# Fitting a minibinder to a DUF4145 protein

A phenylalanine sits in the middle of a helix near the N-terminus of our target, a DUF4145 domain-containing protein from Butyricicoccus. Greasy side chains and glutamines surround it, and a nearby loop completes the site. The binder is an 86-residue miniprotein that meets this surface with its second and third helices.

Target sequence: MMQELQIFFQSVQLEQYRTELVCCNRFSEQYGLSLSEAQMEQLAVRHIEALRASGRVEFGTGVLEKLVHAFCDSPYLVQENYADTLTKLQELFYHLKTDCMERVSDDELVEAMQLIYNEAVHGDLTGLMDADRDTIYRIVRTGSLCSTLWEQESTGWNDE

Starting binder: SSIRKIFEEFLENMPEMSIEGQISMLLALASQAYFEIQALEEEIREAEASGAPPEEIAELEAELEELEEDFKEAILLLKDVLRRGQ

That phenylalanine is the target's F9, and binder residues L27, A30, Y34, F71 and I75 begin clustered around it. Every structure and effect described here comes from computation, with nothing measured. Each variant is compared with the parent sequence, meaning the best design up to that point.

## Helix 2, between the target's helix and loop

The first variant is Y34M, and the predicted verdict is an equivalent binder. The binder's Y34 lies against the target's Q6 and F9 and hydrogen-bonds to Q10, whereas methionine keeps only Q6. Those lost contacts seem to matter little here. The parent sequence stays as it is.

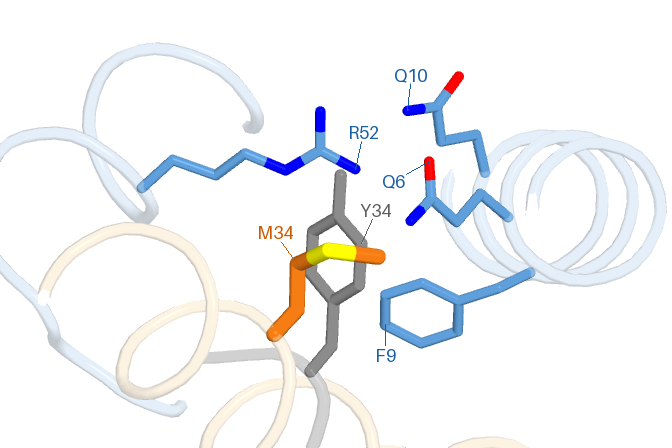
Y34M beside target Q6, F9, Q10 and R52, with the old side chain gray, the new one orange and target residues blue. Only one of the repeated predictions is pictured each time, with dashes for its possible hydrogen bonds; the text counts only contacts that most of the models share.

What A28Y does to predicted binding is improve it. Alanine reaches only F59 in the target's loop, while tyrosine covers both F59 and V57. A broad ring probably buries more of this greasy patch than a methyl group can. Y28 joins the parent sequence.

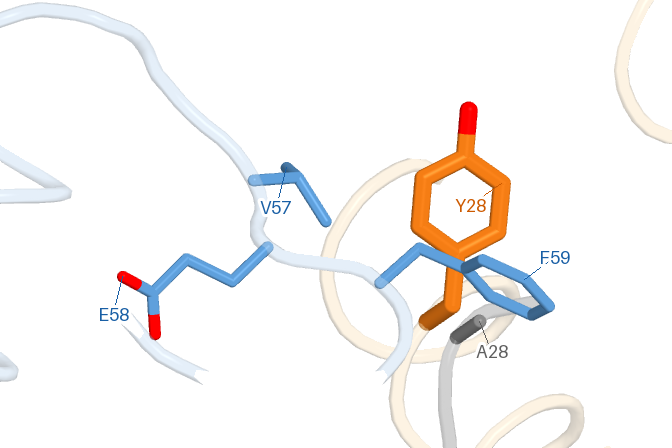
A28Y beside target V57, E58 and F59.

## Helix 3 and the target's N-terminus

Once E68R+F71L+L76F is introduced, the binder is expected to be much weaker. In the parent sequence, F71 nestles among target M2, L5, Q6 and F9, with E68 against M2 and L76 grazing L5. The variant cannot be placed reliably on the target. Losing the central ring is a plausible cause, but any of the replacements could contribute, and none is kept.

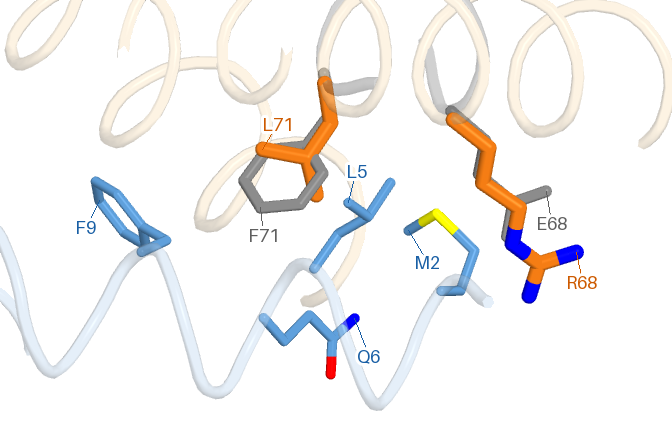
F71L and E68R near target M2, L5, Q6 and F9, with the variant laid onto the earlier design's pose.

Given I37A+E68A+K72R, the binder is predicted to bind worse. Both alanines lose touch with target M2, which E68 rests against and I37 only brushes. Arginine at 72 preserves the lysine's contact with L5. Uncovering M2 may explain the decline, though the effects cannot be separated. The parent sequence stands.

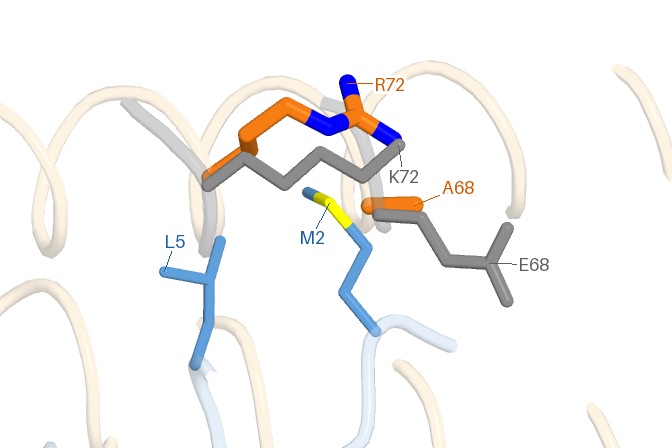
K72R and E68A beside target M2 and L5.

For S24Q+F71W+K72L, the predicted verdict is a severely impaired binder, and it is dropped. The replacements affect S24's hydrogen bond to target Q16, F71's pocket and K72's contact with L5. No dependable pose emerges to show what takes their place. Tryptophan may be too bulky for the pocket, but it is not tested alone.

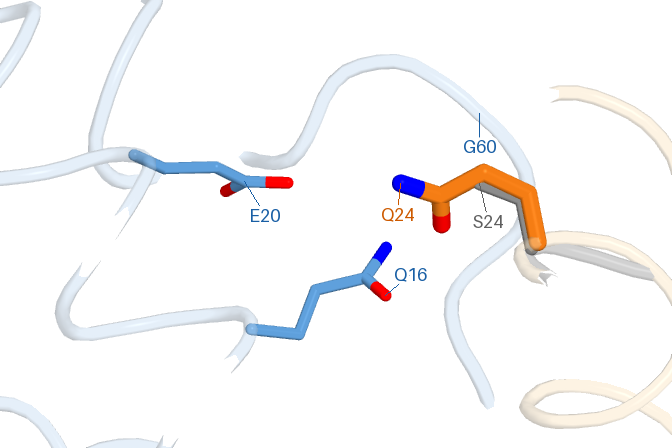
S24Q near target Q16, E20 and G60, with the variant laid onto the earlier design's pose.

## Around the edges of the site

The effect of F35Y+L82F is to reduce predicted binding, so it too is set aside. The binder's F35 sits over G55 in the target's loop, and L82, on helix 3, meets F8 and V12. Both replacements add bulk and might crowd their neighbors, but the variant's position is too uncertain to tell.

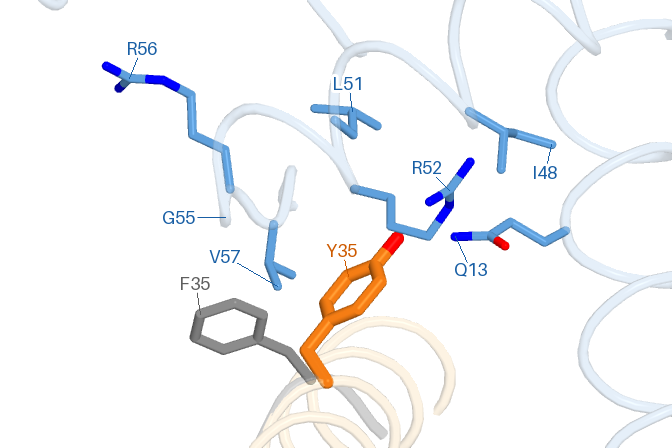
F35Y near target L51, R52, G55, R56 and V57.

With M25F, the modelled binder becomes neither tighter nor weaker. Either side chain leans on target F59, so pairing one aromatic ring with another offers no apparent advantage at this spot on helix 2. M25 stays.

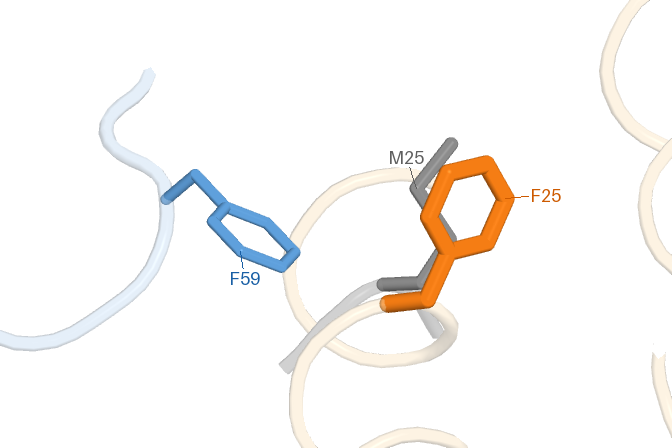
M25F beside target F59.

A binder carrying S31G+F71M is expected to bind worse. S31 hydrogen-bonds to target Q13 and touches V57, while glycine only skims F9 and V57. M71 retains just faint contact with M2 and Q6, and the binder's Y34 loses F9 as well. Both helices appear to loosen their hold, and glycine may also destabilize helix 2. Neither replacement is kept.

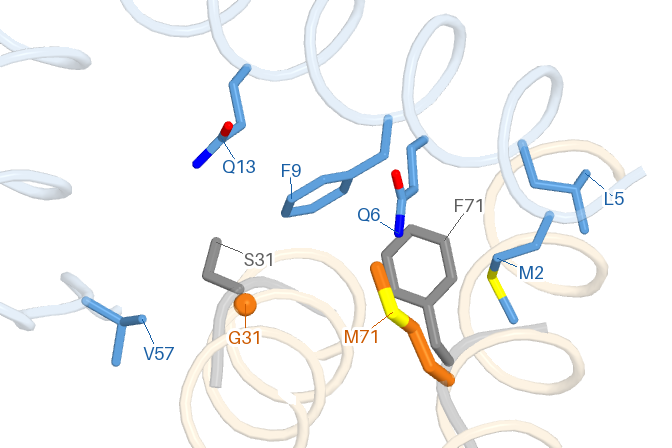
F71M and S31G among target M2, L5, Q6, F9, Q13 and V57.

Next is I23K+S24E+Y34M, whose predicted verdict is an improved binder. Position 23 has no lasting contact with the target in either form. E24 trades serine's hydrogen bond to Q16 for light contact with Q16, F59 and G60, and M34 meets Q6 and F9 just as tyrosine does in this parent. These contacts do not explain the gain. Y34M was neutral alone, which hints at the other replacements or the combination. All three are carried forward.

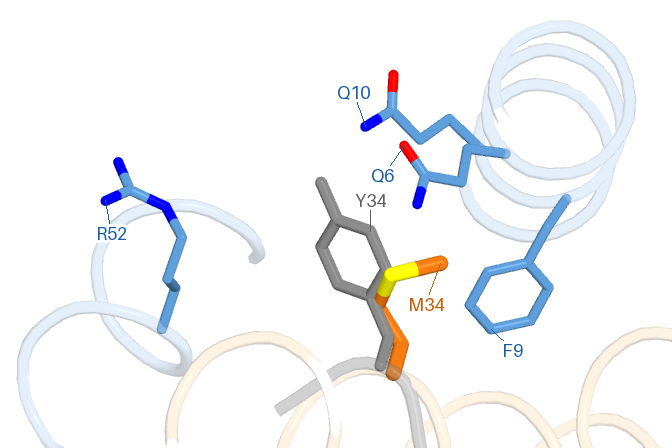
Y34M beside target Q6, F9, Q10 and R52.

## The loop and the pocket by F9

What Q32I+I75V does to modelled binding is strengthen it. Isoleucine settles against target V57, which glutamine only grazes, and the binder's Y28 gains contact with E58. On helix 3, the smaller V75 still reaches L5, F8 and F9. A better nonpolar match for V57 is an appealing explanation, although the valine may help too. Both enter the parent sequence.

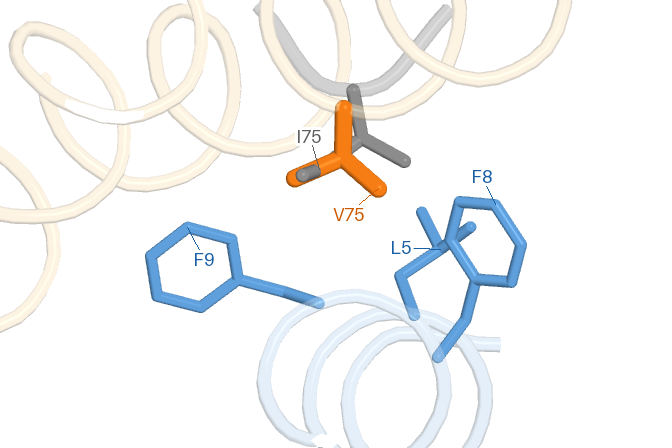
I75V beside target L5, F8 and F9.

Once F71M is introduced by itself, predicted binding weakens. Methionine holds on to target M2 and F9 but gives up L5 and Q6. With the replacement isolated, we can infer that a flexible chain fills this pocket less well than a flat, rigid ring. F71 stays.

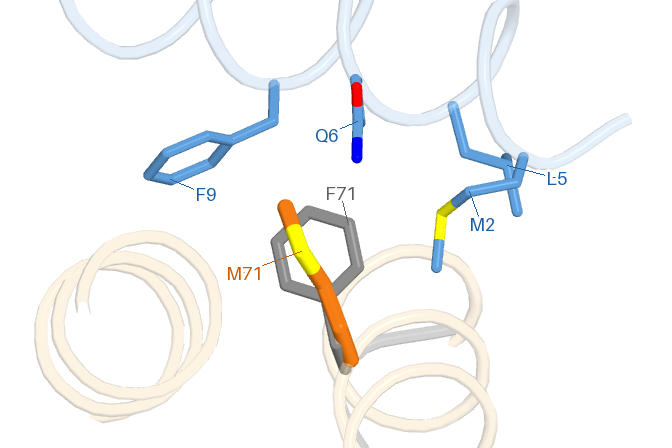
F71M among target M2, L5, Q6 and F9.

If the binder is given F35N+Q38D, it is expected to bind better. N35 keeps the contact with target G55 and adds a hydrogen bond to the backbone of R56, something phenylalanine's side chain cannot do. D38 forms a salt bridge with R52, which glutamine hardly reaches. Elsewhere, the binder's M34 gains R52 and L82 gains F8, while Y28 loses E58. This end of the site seems to suit polar partners, and the pair is carried forward with the credit shared.

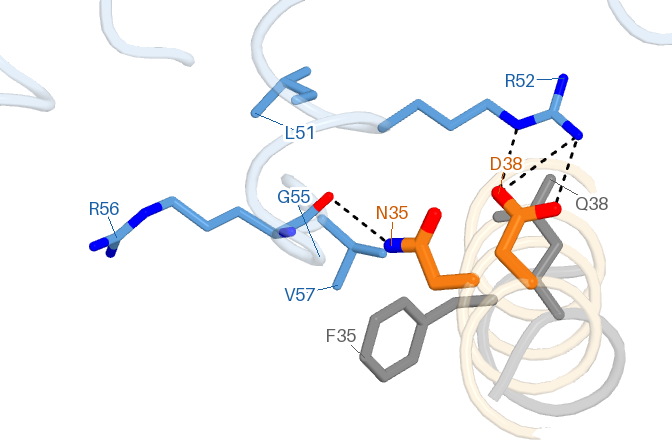
F35N and Q38D beside target L51, R52, G55, R56 and V57.

For Y28E, the computed verdict is an impaired binder. Glutamate still touches target V57 and F59, but the binder's M25 loses F59, and its E24 loses a hydrogen bond that the parent makes to the backbone of G60. A negative charge is probably a poor fit on a greasy patch next to target E58. Y28 is retained.

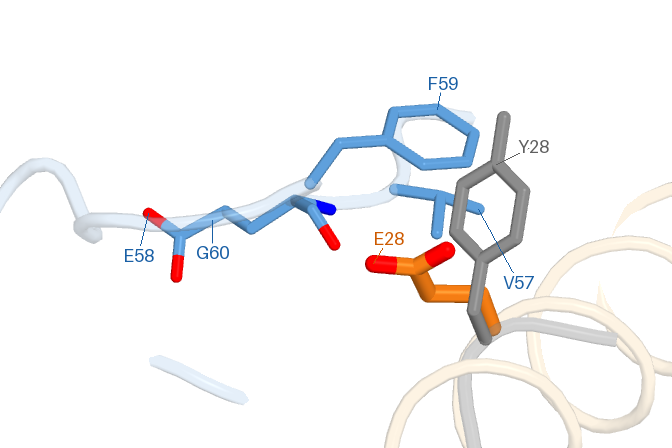
Y28E beside target V57, E58, F59 and G60.

## Along the two binding helices

The effect of L27E+L76G is a sharp drop in predicted binding, and the variant is discarded. L27 lies among target F9, V12, Q13 and Q16, and L76 now rests against L5. The variant has no trustworthy placement. Burying a charge at 27 could be responsible, as could putting a flexible glycine into helix 3.

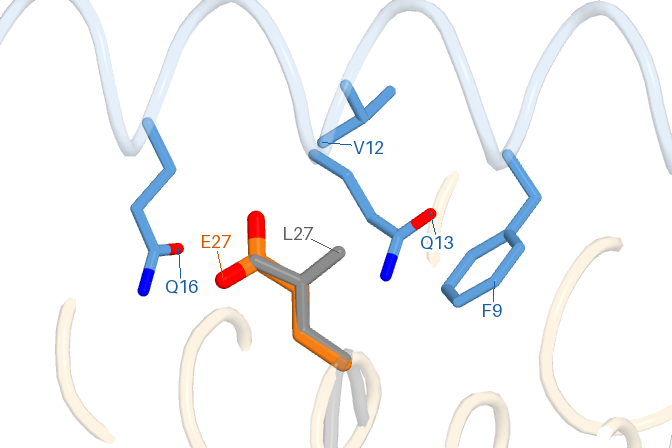
L27E near target F9, V12, Q13 and Q16, with the variant laid onto the earlier design's pose.

With E20P, the binder is predicted to be no tighter and no weaker. Neither residue makes sustained contact with the target. Proline often disrupts helices, but this position is near the start of helix 2, where it is usually easier to accommodate. The parent sequence is unchanged.

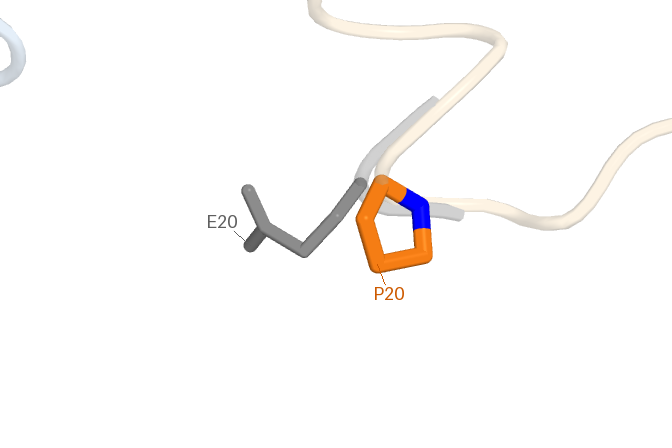
E20P, with no target residue close enough to be drawn.

Given F71W+V75W+L82E, the binder is predicted to bind far worse. In the parent, these helix 3 positions cover a largely nonpolar strip running from target M2 through L5, F8 and F9 to V12. No convincing complex emerges for the variant. The tryptophans may overfill the space, and glutamate is an unlikely partner for F8 and V12. None is adopted.

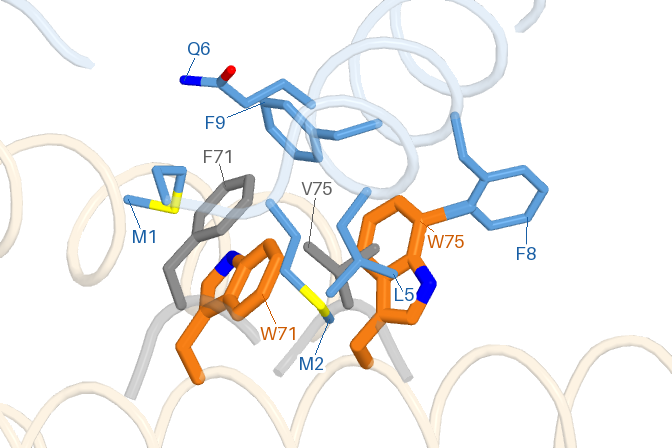
F71W and V75W near target M2, L5, Q6, F8 and F9, among others.

For Y28M, the predicted verdict is an equivalent binder. Methionine keeps target F59 but lets go of V57, and the binder's L82 loses F8. Alongside the alanine and glutamate results, this suggests that position 28 needs a sizable, uncharged side chain against F59, not necessarily a ring. Y28 remains.

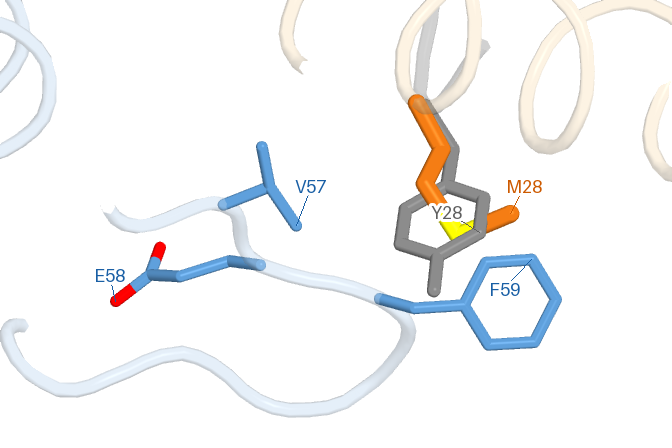
Y28M beside target V57, E58 and F59.

What L27M+F71Y does to predicted binding is essentially nothing. M27 preserves leucine's contacts, and Y71 keeps target M2, Q6 and F9 while losing L5. The binder's L78 shifts from V12 to F9, S31 loses its hydrogen bond to Q13, and M34 loses Q6. The interface seems able to adjust when 27 stays greasy and 71 keeps a ring of similar size. The parent sequence is retained.

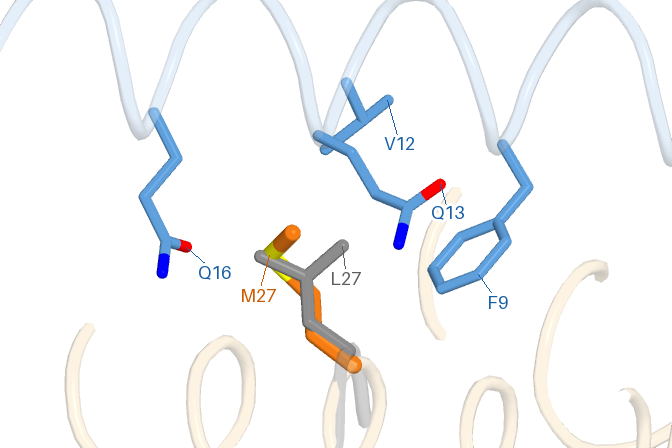
L27M beside target F9, V12, Q13 and Q16.

## The whole interface

The best design overall combines I23K+S24E+A28Y+Q32I+Y34M+F35N+Q38D+I75V. It is predicted to bind far better than the starting binder, with a confidently modelled interface.

Final binder: SSIRKIFEEFLENMPEMSIEGQKEMLLYLASIAMNEIDALEEEIREAEASGAPPEEIAELEAELEELEEDFKEAVLLLKDVLRRGQ

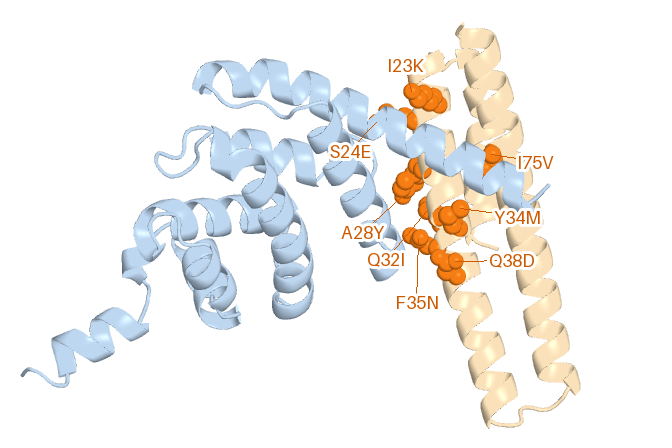
The final complex, with the target pale blue, the binder pale orange and side chains that differ from the start shown as orange spheres.

The predictions favor a nonpolar core around the target's F9, built from binder L27, A30, M34, F71 and V75, with L78 and L82 extending the cover toward V12 and F8. Position 71 does best with phenylalanine, and tyrosine is tolerated alongside methionine at 27. The preferred design also keeps E68 and K72 against target M2, and S31 hydrogen-bonded to Q13.

Along the target's loop, the predictions favor tyrosine or methionine at binder position 28, against F59, and support isoleucine at 32, against V57. Polar partners flank this patch: E24 for the backbone of G60, N35 for the backbone of R56 and D38 for R52's positive charge. The choices at 24, 32, 35 and 38 all arrive in combinations, so their individual worth is uncertain.

The clearest things to avoid, according to the predictions, are methionine at 71 and glutamate at 28, each unfavorable alone. Combined variants also argue for caution with leucine at 71, tryptophan at 71 or 75, charge at 27 or 82, glycine within the binding helices, and trimming the side chains that cover the target's M2.